# A minibinder against a Bacillaceae cytochrome c domain-containing protein

The target is a cytochrome c domain-containing protein from Bacillaceae.

Target sequence: MKKIWAVVGLSLVLLTGCSSKAADKTEALDGETLYGNKCSACHGGNLKGAVGPSVLNMSSKYSEDELFKMITEGSDKMPGHLLTDDESRVVTKWLMKK

Starting binder: SEKQRKIRRVLRWARDVIRYHRQRFEANPYDPELRRALRNFAELLANQVGLYEPEDFTEDDLRELRRLIREFMDLVRRFLRENHQ

Predicted complex (target, then binder):
């Protein structure tokens, strides 16, 4: 069991390369930065979708509160709690403008 | 159980993300965004798995998690070989 956690930790070290152990996690709560760091791997850097669907025009589909709940709790195919509640609120407001 | 359902959701999500980025790597090993995407996914996966204790996983789910981690590490190793870091 402990070997699983060790392997995941090793992957993080290898991906940070030779120089940086951890990106600064206290970067300003900024929707664009949070999206790039937490969402774009699945939804695309251009917001047009990839593994996950496009996140453009979310305001036409959801209220801000509905989108916030989806991000914090997840959906059938997306885990919840990928972000903190504060981070989720910031990225939600940013997505509502796209 | 509820934990088992949530664990299986994480595993399905991880499978789909790893498959996508493997295809992305194969299409363009030098994709300028791929390092960031792989690093960010590794952090997200580690955090998600860390929500649970080893005892919360079934043997089948643990086997799948190990398989996914091996696939992801293979992708990372191939990426690093192509990008000289």
């Amino acid at each position: 069991m402990k070997k699983i956690w060790a392997v995941v930790g090793l992957s993080l070290v290898l991906l940070t390369g030779c120089s940086s152990k951890a990106a600064d996690k206290t970067e300003a709560l900024d929707g664009e930065t949070l999206y790039g760091n937490k969402c774009s791997a699945c939804h695309g850097g251009n917001l047009k979708g990839a593994v996950g669907p496009s996140v453009l025009n979310m305001s036409s589909k959801y209220s801000e509160d509905e989108l916030f709940k989806m991000i914090t709790e997840g959906s059938d195919k997306m885990p919840g709690h990928l972000l903190t509640d504060d981070e989720s609120r910031v990225v939600t407001k940013w997505l509502m403008k796209k | 159980s509820e934990k088992q359902r949530k664990i299986r959701r994480v595993l399905r999500w991880a499978r789909d993300v790893i498959r996508y980025h493997r295809q992305r790597f194969e299409a363009n090993p030098y994709d300028p965004e791929l390092r960031r995407a792989l690093r960010n996914f590794a952090e997200l996966l580690a955090n998600q798995v860390g929500l649970y204790e080893p005892e919360d996983f079934t043997e089948d789910d643990l086997r799948e998690l190990r398989r996914l981690i091996r696939e992801f590490m293979d992708l990372v190793r191939r990426f690093l070989r192509e990008n000289h870091q």

Every structure and outcome described here comes from computation, and none has been measured experimentally.

## Along the target's N-terminal helix

Round 1 makes L45F in binder helix 2 and L80R in helix 3, and versus the starting design the pair is predicted to bind better. Binder Leu45 has no steady partner, whereas the larger Phe45 just reaches target Leu12. At position 80, leucine's packing against target Leu14 gives way to a light touch of arginine on target Leu15. Helix 2 also loses some packing against target Leu12 and Leu15, so the contacts do not readily explain the gain. Both changes enter the baseline.

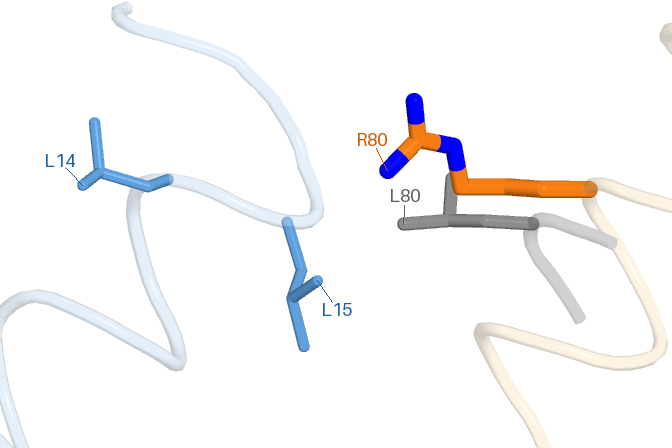
L80R beside target Leu14 and Leu15, with the old side chain gray, the new one orange and the target's residues blue. In every panel, a dashed line is a polar contact in that particular model; only those that persist from model to model count as bonds in the text.

Once F57Y in the binder's loop and L62M in helix 3 are introduced in round 2, the predicted interaction stays about as strong. Binder Tyr57 only grazes target Trp5, where phenylalanine rested against it, and position 62 switches from target Trp5 to Ile4. New contacts elsewhere, including binder Ala46 against target Val8, may offset the looser hold on the tryptophan. The baseline stands.

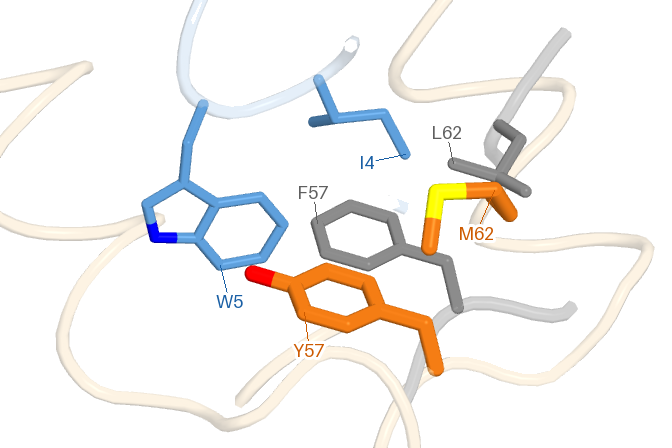
L62M and F57Y with target Ile4 and Trp5.

## Binder helix 2 and its partners

When round 3 introduces Q48E and V49L into helix 2, predicted binding declines sharply. In the baseline, binder Gln48 hydrogen-bonds to the backbone of target Gly80 and His81 and lies against target Leu82, while binder Val49 meets target Trp5. The variant cannot be placed reliably, so its contacts are unknown. Glutamate lacks the amide's hydrogen-bond donor, and leucine may crowd the tryptophan, so either could be responsible. Neither is kept.

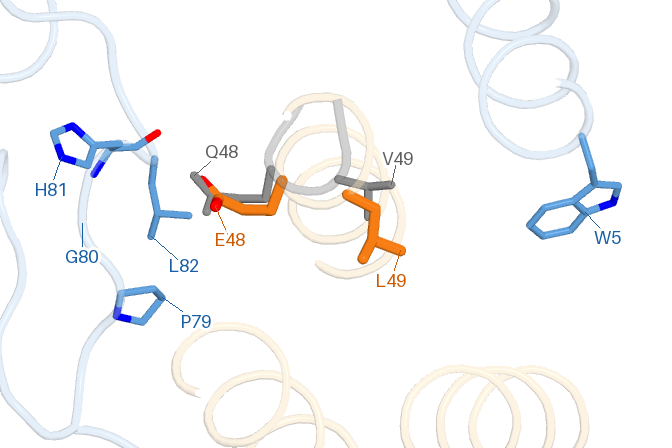
Q48E and V49L with target Trp5 and Pro79 through Leu82.

Round 4, pairing Q48D with the loop change F57I, greatly weakens predicted affinity and is also dropped. Again no dependable binding mode emerges. Aspartate is shorter than glutamine and cannot donate to a backbone carbonyl, while isoleucine removes an aromatic partner of target Trp5. With round 3, this suggests that binder position 48 needs its amide, although neither acid is tested alone.

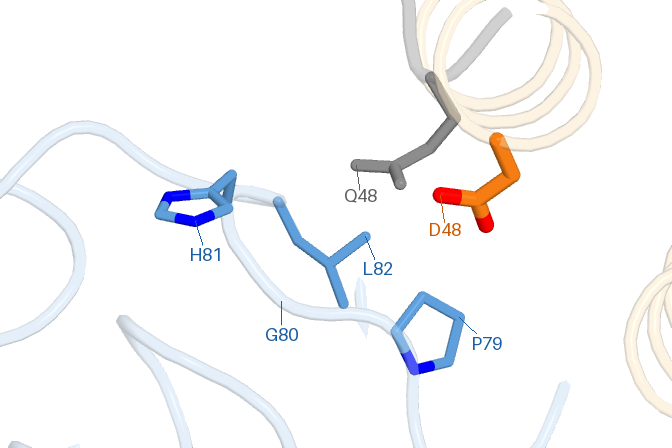
Q48D with target Pro79, Gly80, His81 and Leu82.

Round 5 tries R39S and L44N in helix 2, and versus the baseline the design is expected to bind far worse. Binder Arg39 only brushes target Ser19, but binder Leu44 sits against target Lys38 and Leu82. The variant has no trustworthy placement to inspect, though a polar asparagine is plausibly a poor match for a leucine and the hydrocarbon stem of a lysine. The pair is discarded.

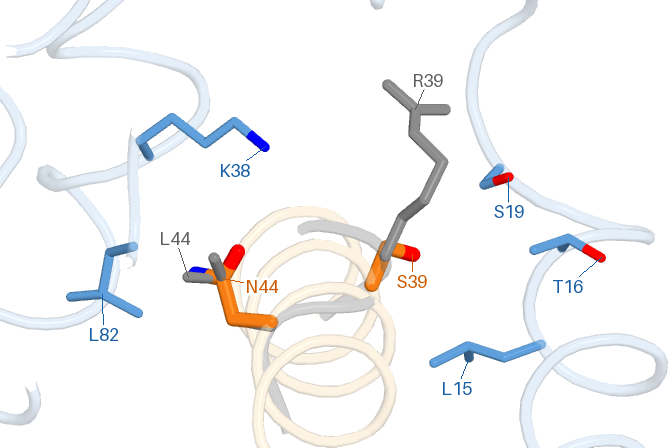
L44N and R39S with target Leu15, Thr16, Ser19, Lys38 and Leu82.

Once round 6 puts R39Q and L44G at the same positions, the modelled interaction weakens severely, and the binder's placement is again uncertain. Glycine leaves no side chain to cover target Lys38 and Leu82, and it tends to destabilize helices. Losing binder Leu44 is the likelier cause in both rounds, but both also remove binder Arg39. The baseline is unchanged.

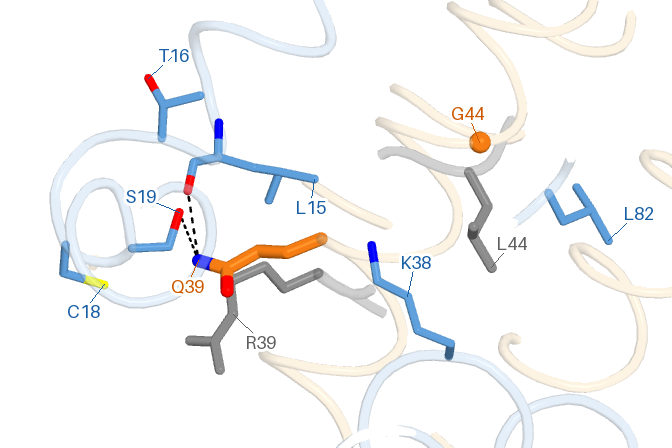
R39Q and L44G with target residues including Ser19, Lys38 and Leu82.

When A37D and N47Q are introduced into helix 2 in round 7, predicted binding improves greatly. Neither original residue has a steady contact. Now binder Asp37 rests on target Ala41, and binder Gln47, a methylene longer than asparagine, hydrogen-bonds to the backbone of target His81. Binder Gln48 also picks up target Pro79, although binder Arg9, His21 and Arg36 give up some contact. Helix 2 seems better anchored toward both ends, but the credit cannot be divided. Both changes join the baseline.

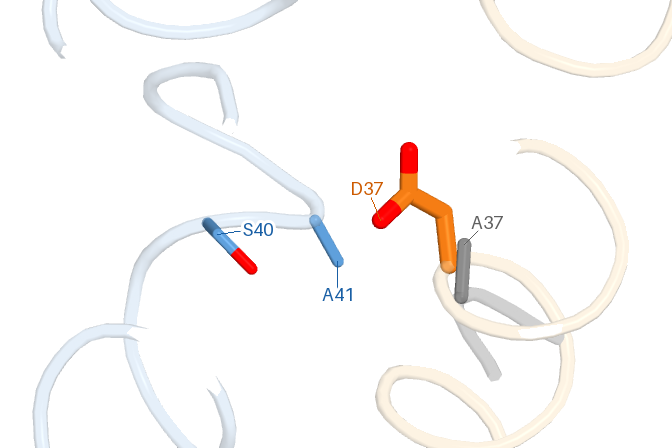
A37D with target Ser40 and Ala41.

## Binder helix 1 and the patch around target Cys42

Round 8 combines H21R in helix 1 with F79Y in helix 3, which markedly weakens computed affinity. Binder Arg21 keeps histidine's hydrogen bond to the backbone of target Ala41 and even adds packing there. One helical turn away, however, binder Val17 loses target Cys42 and Val51. Position 79 has no steady contact before or after. The longer arginine may push helix 1 off this patch, and neither change is retained.

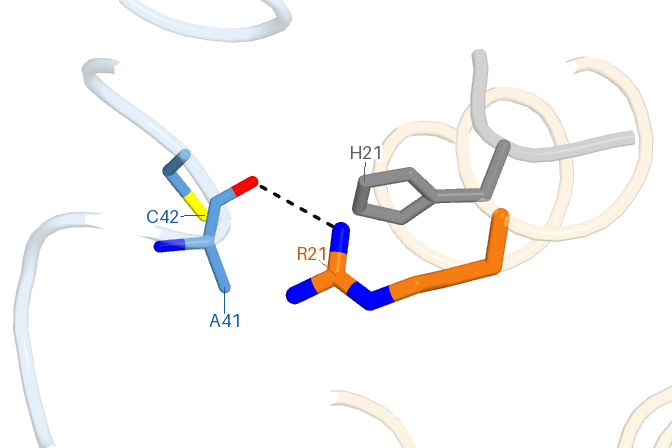
H21R with target Ala41 and Cys42.

Round 9 pairs H21R with Q4R, also in helix 1, and versus the baseline it is predicted to bind far worse. Binder position 4 makes no lasting contact in either form. Binder Arg21 again holds target Ala41 while binder Val17 loses target Cys42, which points toward the shared change. The baseline stays.

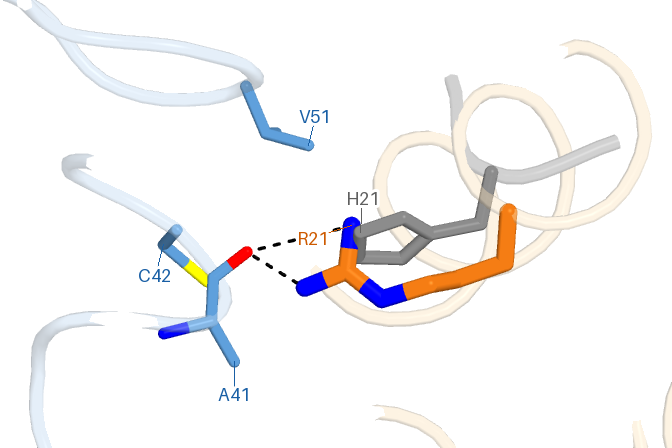
H21R with target Ala41, Cys42 and Val51.

Once H21R is introduced with the loop change E55D in round 10, the computed interaction weakens greatly. This time binder Arg21 loses the hydrogen bond and merely skims target Ala41, and binder Val17 leaves target Cys42 and Val51. Binder Asp55 makes a faint contact with target Met1 that glutamate lacked, apparently little compensation. This pair is dropped too.

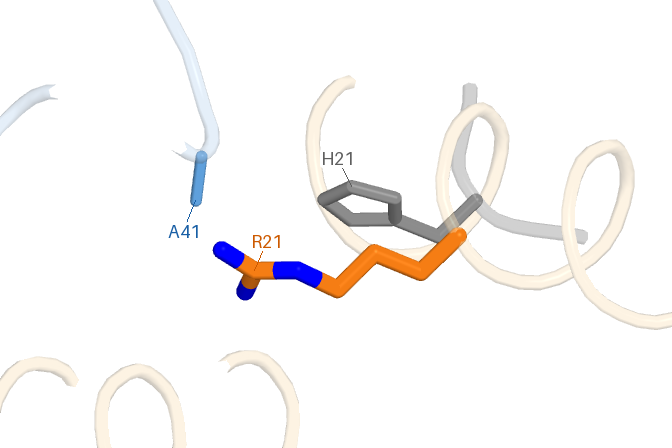
H21R with target Ala41.

When round 11 introduces H21R with M73L in helix 3, predicted binding declines steeply, and the baseline holds. Binder Met73 spans target Ser11 and Leu15, whereas the shorter leucine reaches only Leu15. Binder Arg21 bonds to target Ala41, but binder Val17 again loses target Cys42 and Val51. H21R is never tested alone, yet the same result with different companions makes it the probable cause.

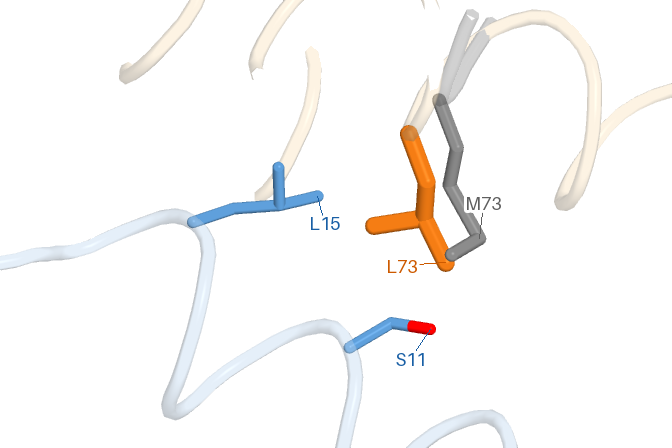
M73L with target Ser11 and Leu15.

Round 12, with Y20L in helix 1 and E43K in helix 2, greatly lowers expected affinity. The ring of binder Tyr20 covers target Ala50 and Val51, while leucine keeps only Val51. Binder Val17 loses its packing, and binder His21 its bond to target Ala41, suggesting that the ring helps seat this whole stretch. Position 43 has no steady contact either way, though its charge reversal could act at a distance. Neither change is kept.

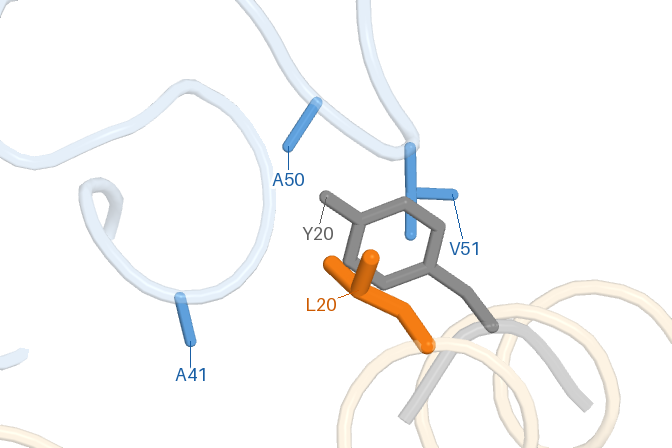
Y20L with target Ala41, Ala50 and Val51.

## Around target Trp5, Leu15 and Ala41

Round 13 makes R12H in helix 1 and E53Q in the loop, and versus the baseline the design is modelled to bind about equally well. Histidine gives up binder Arg12's glancing contact with target Asp76, and binder Gln53 brushes target Trp5 just as glutamate does. Such marginal contacts probably contribute little, and the baseline remains.

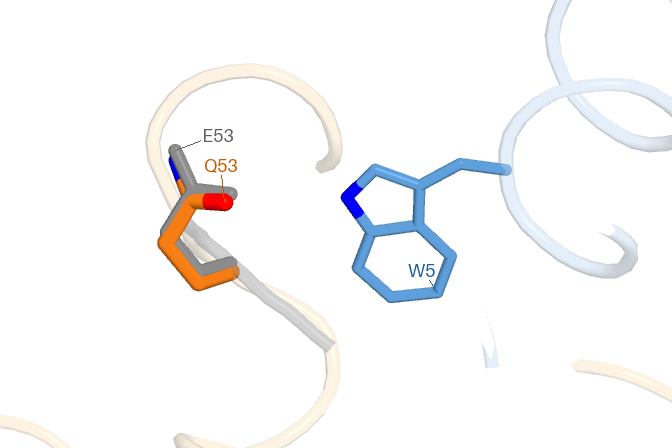
E53Q with target Trp5.

Once D37M in helix 2 and F57L in the loop are introduced in round 14, the predicted interaction weakens sharply. Binder Met37 scarcely meets target Ala41, where aspartate sat snugly, and binder Val17 and His21 lose their holds on target Cys42 and Ala41. Binder Leu57 still lies against target Trp5, but binder Pro54 leaves target Met1. Both regions are disturbed, so either change could matter, and both are discarded.

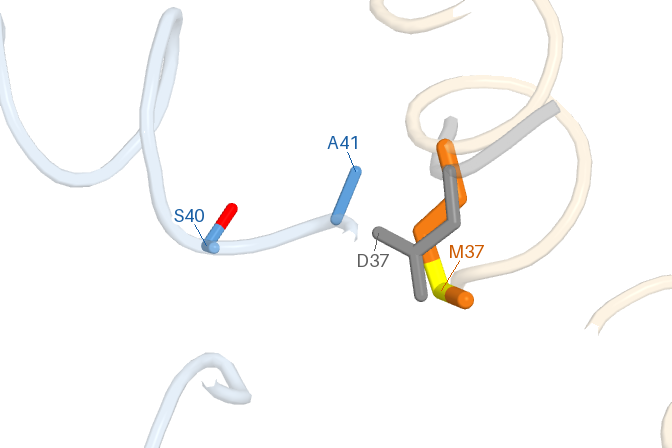
D37M with target Ser40 and Ala41.

When round 15 introduces R36L in helix 2 and V76L in helix 3, predicted binding holds roughly steady. Binder Arg36 only grazes target Ser40 and Gly45, and its replacement has no steady partner. Binder Leu76 meets target Leu15 as valine does, so either aliphatic side chain seems to serve. The changes are not carried forward.

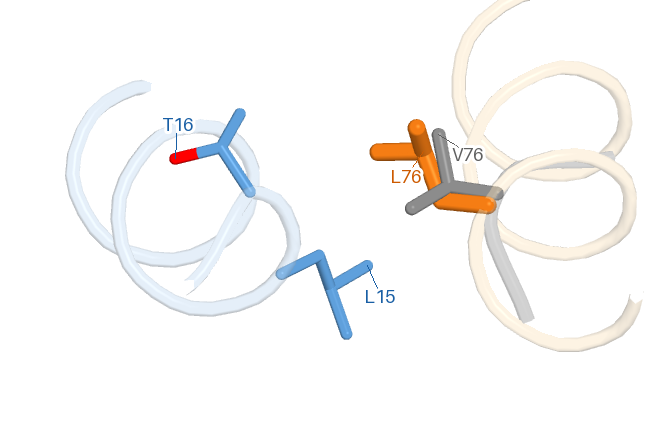
V76L with target Leu15 and Thr16.

Round 16 brings D37Y in helix 2 and M73Q in helix 3, which weakens predicted affinity. Binder Tyr37 keeps target Ala41, adds target Ser40 and bonds to the backbone of target Gly45. Binder Gln73 hydrogen-bonds to target Ser11 but gives up methionine's packing against target Leu15, and binder Val17 loses target Cys42. The new polar bonds may not repay the lost hydrophobic contact, and the baseline stands.

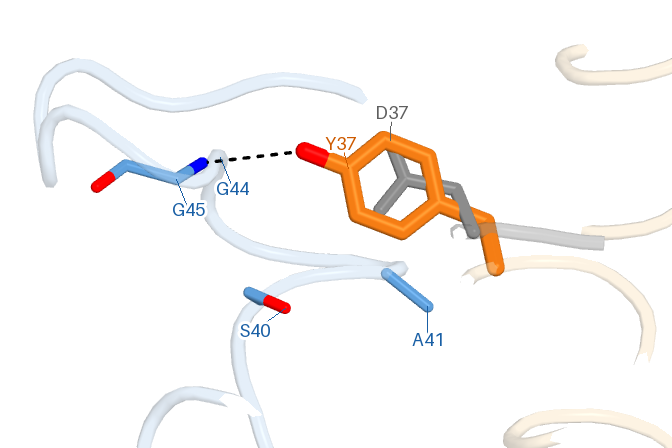
D37Y with target Ser40, Ala41, Gly44 and Gly45.

## The target loop around Pro79

Round 17 makes R9F in helix 1 and F72R in helix 3, and versus the baseline the pair is predicted to bind far worse. Binder Arg9 hydrogen-bonds to the backbone of target Glu73 and Ser75. Phenylalanine lies along target Asp76 through Pro79 but cannot make those bonds. The binder shifts, with its Val10, Val17 and Pro54 losing target Pro79, Val51 and Met1, respectively. Position 72 has no steady target contact in either form, though arginine there might disturb the binder's own fold. Neither change is kept.

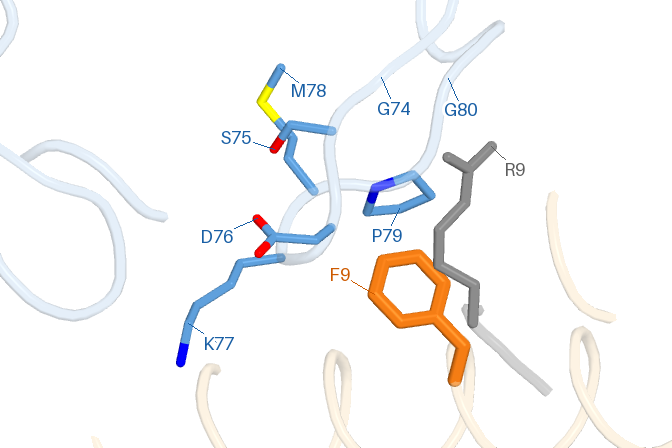
R9F with the target loop from Gly74 through Gly80.

## The whole interface

The best design comes from round 7. It carries A37D, L45F, N47Q and L80R, and is predicted to bind far better than the start, with a confidently modelled interface.

Final binder: SEKQRKIRRVLRWARDVIRYHRQRFEANPYDPELRRDLRNFAELFAQQVGLYEPEDFTEDDLRELRRLIREFMDLVRRFRRENHQ

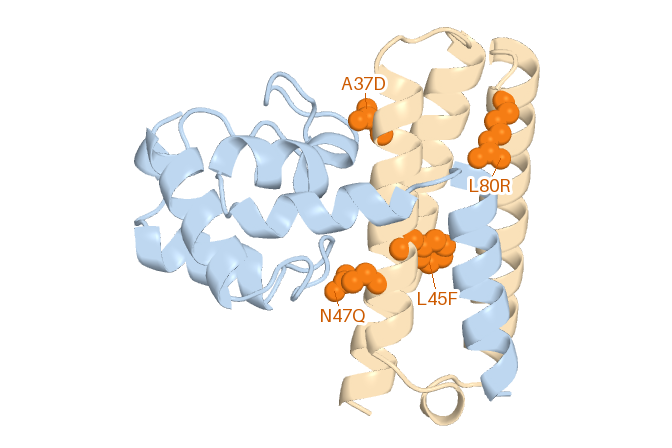
The final complex, with the target pale blue, the binder pale orange and the side chains that differ from the start as orange spheres.

The predictions favor a binder that hydrogen-bonds to the target's backbone and places hydrophobic packing alongside. For target Glu73 through Leu82, that means long donors at binder Arg9, Gln47 and Gln48, supported by nonpolar Val10, Trp13 and Leu44. Around target Ala41, Cys42 and Val51, they favor the binder's compact Val17 and Asp37, aromatic Tyr20 and hydrogen-bonding His21. The target's N-terminal helix takes largely hydrophobic partners at binder positions 45, 49, 54, 57, 69, 73 and 76, with binder Arg80 bonding to its backbone.

Since every change comes paired, the cautions are inferences. The predictions disfavor acids at binder position 48, asparagine or glycine at 44, arginine at 21, bulky residues at 37, and loss of the ring at 20 or the donor at 9. Positions 12, 36 and 53 appear tolerant. New local contacts are a poor guide on their own: every variant that pulls binder Val17 off target Cys42 or Val51 is predicted to bind worse, whatever it gains elsewhere.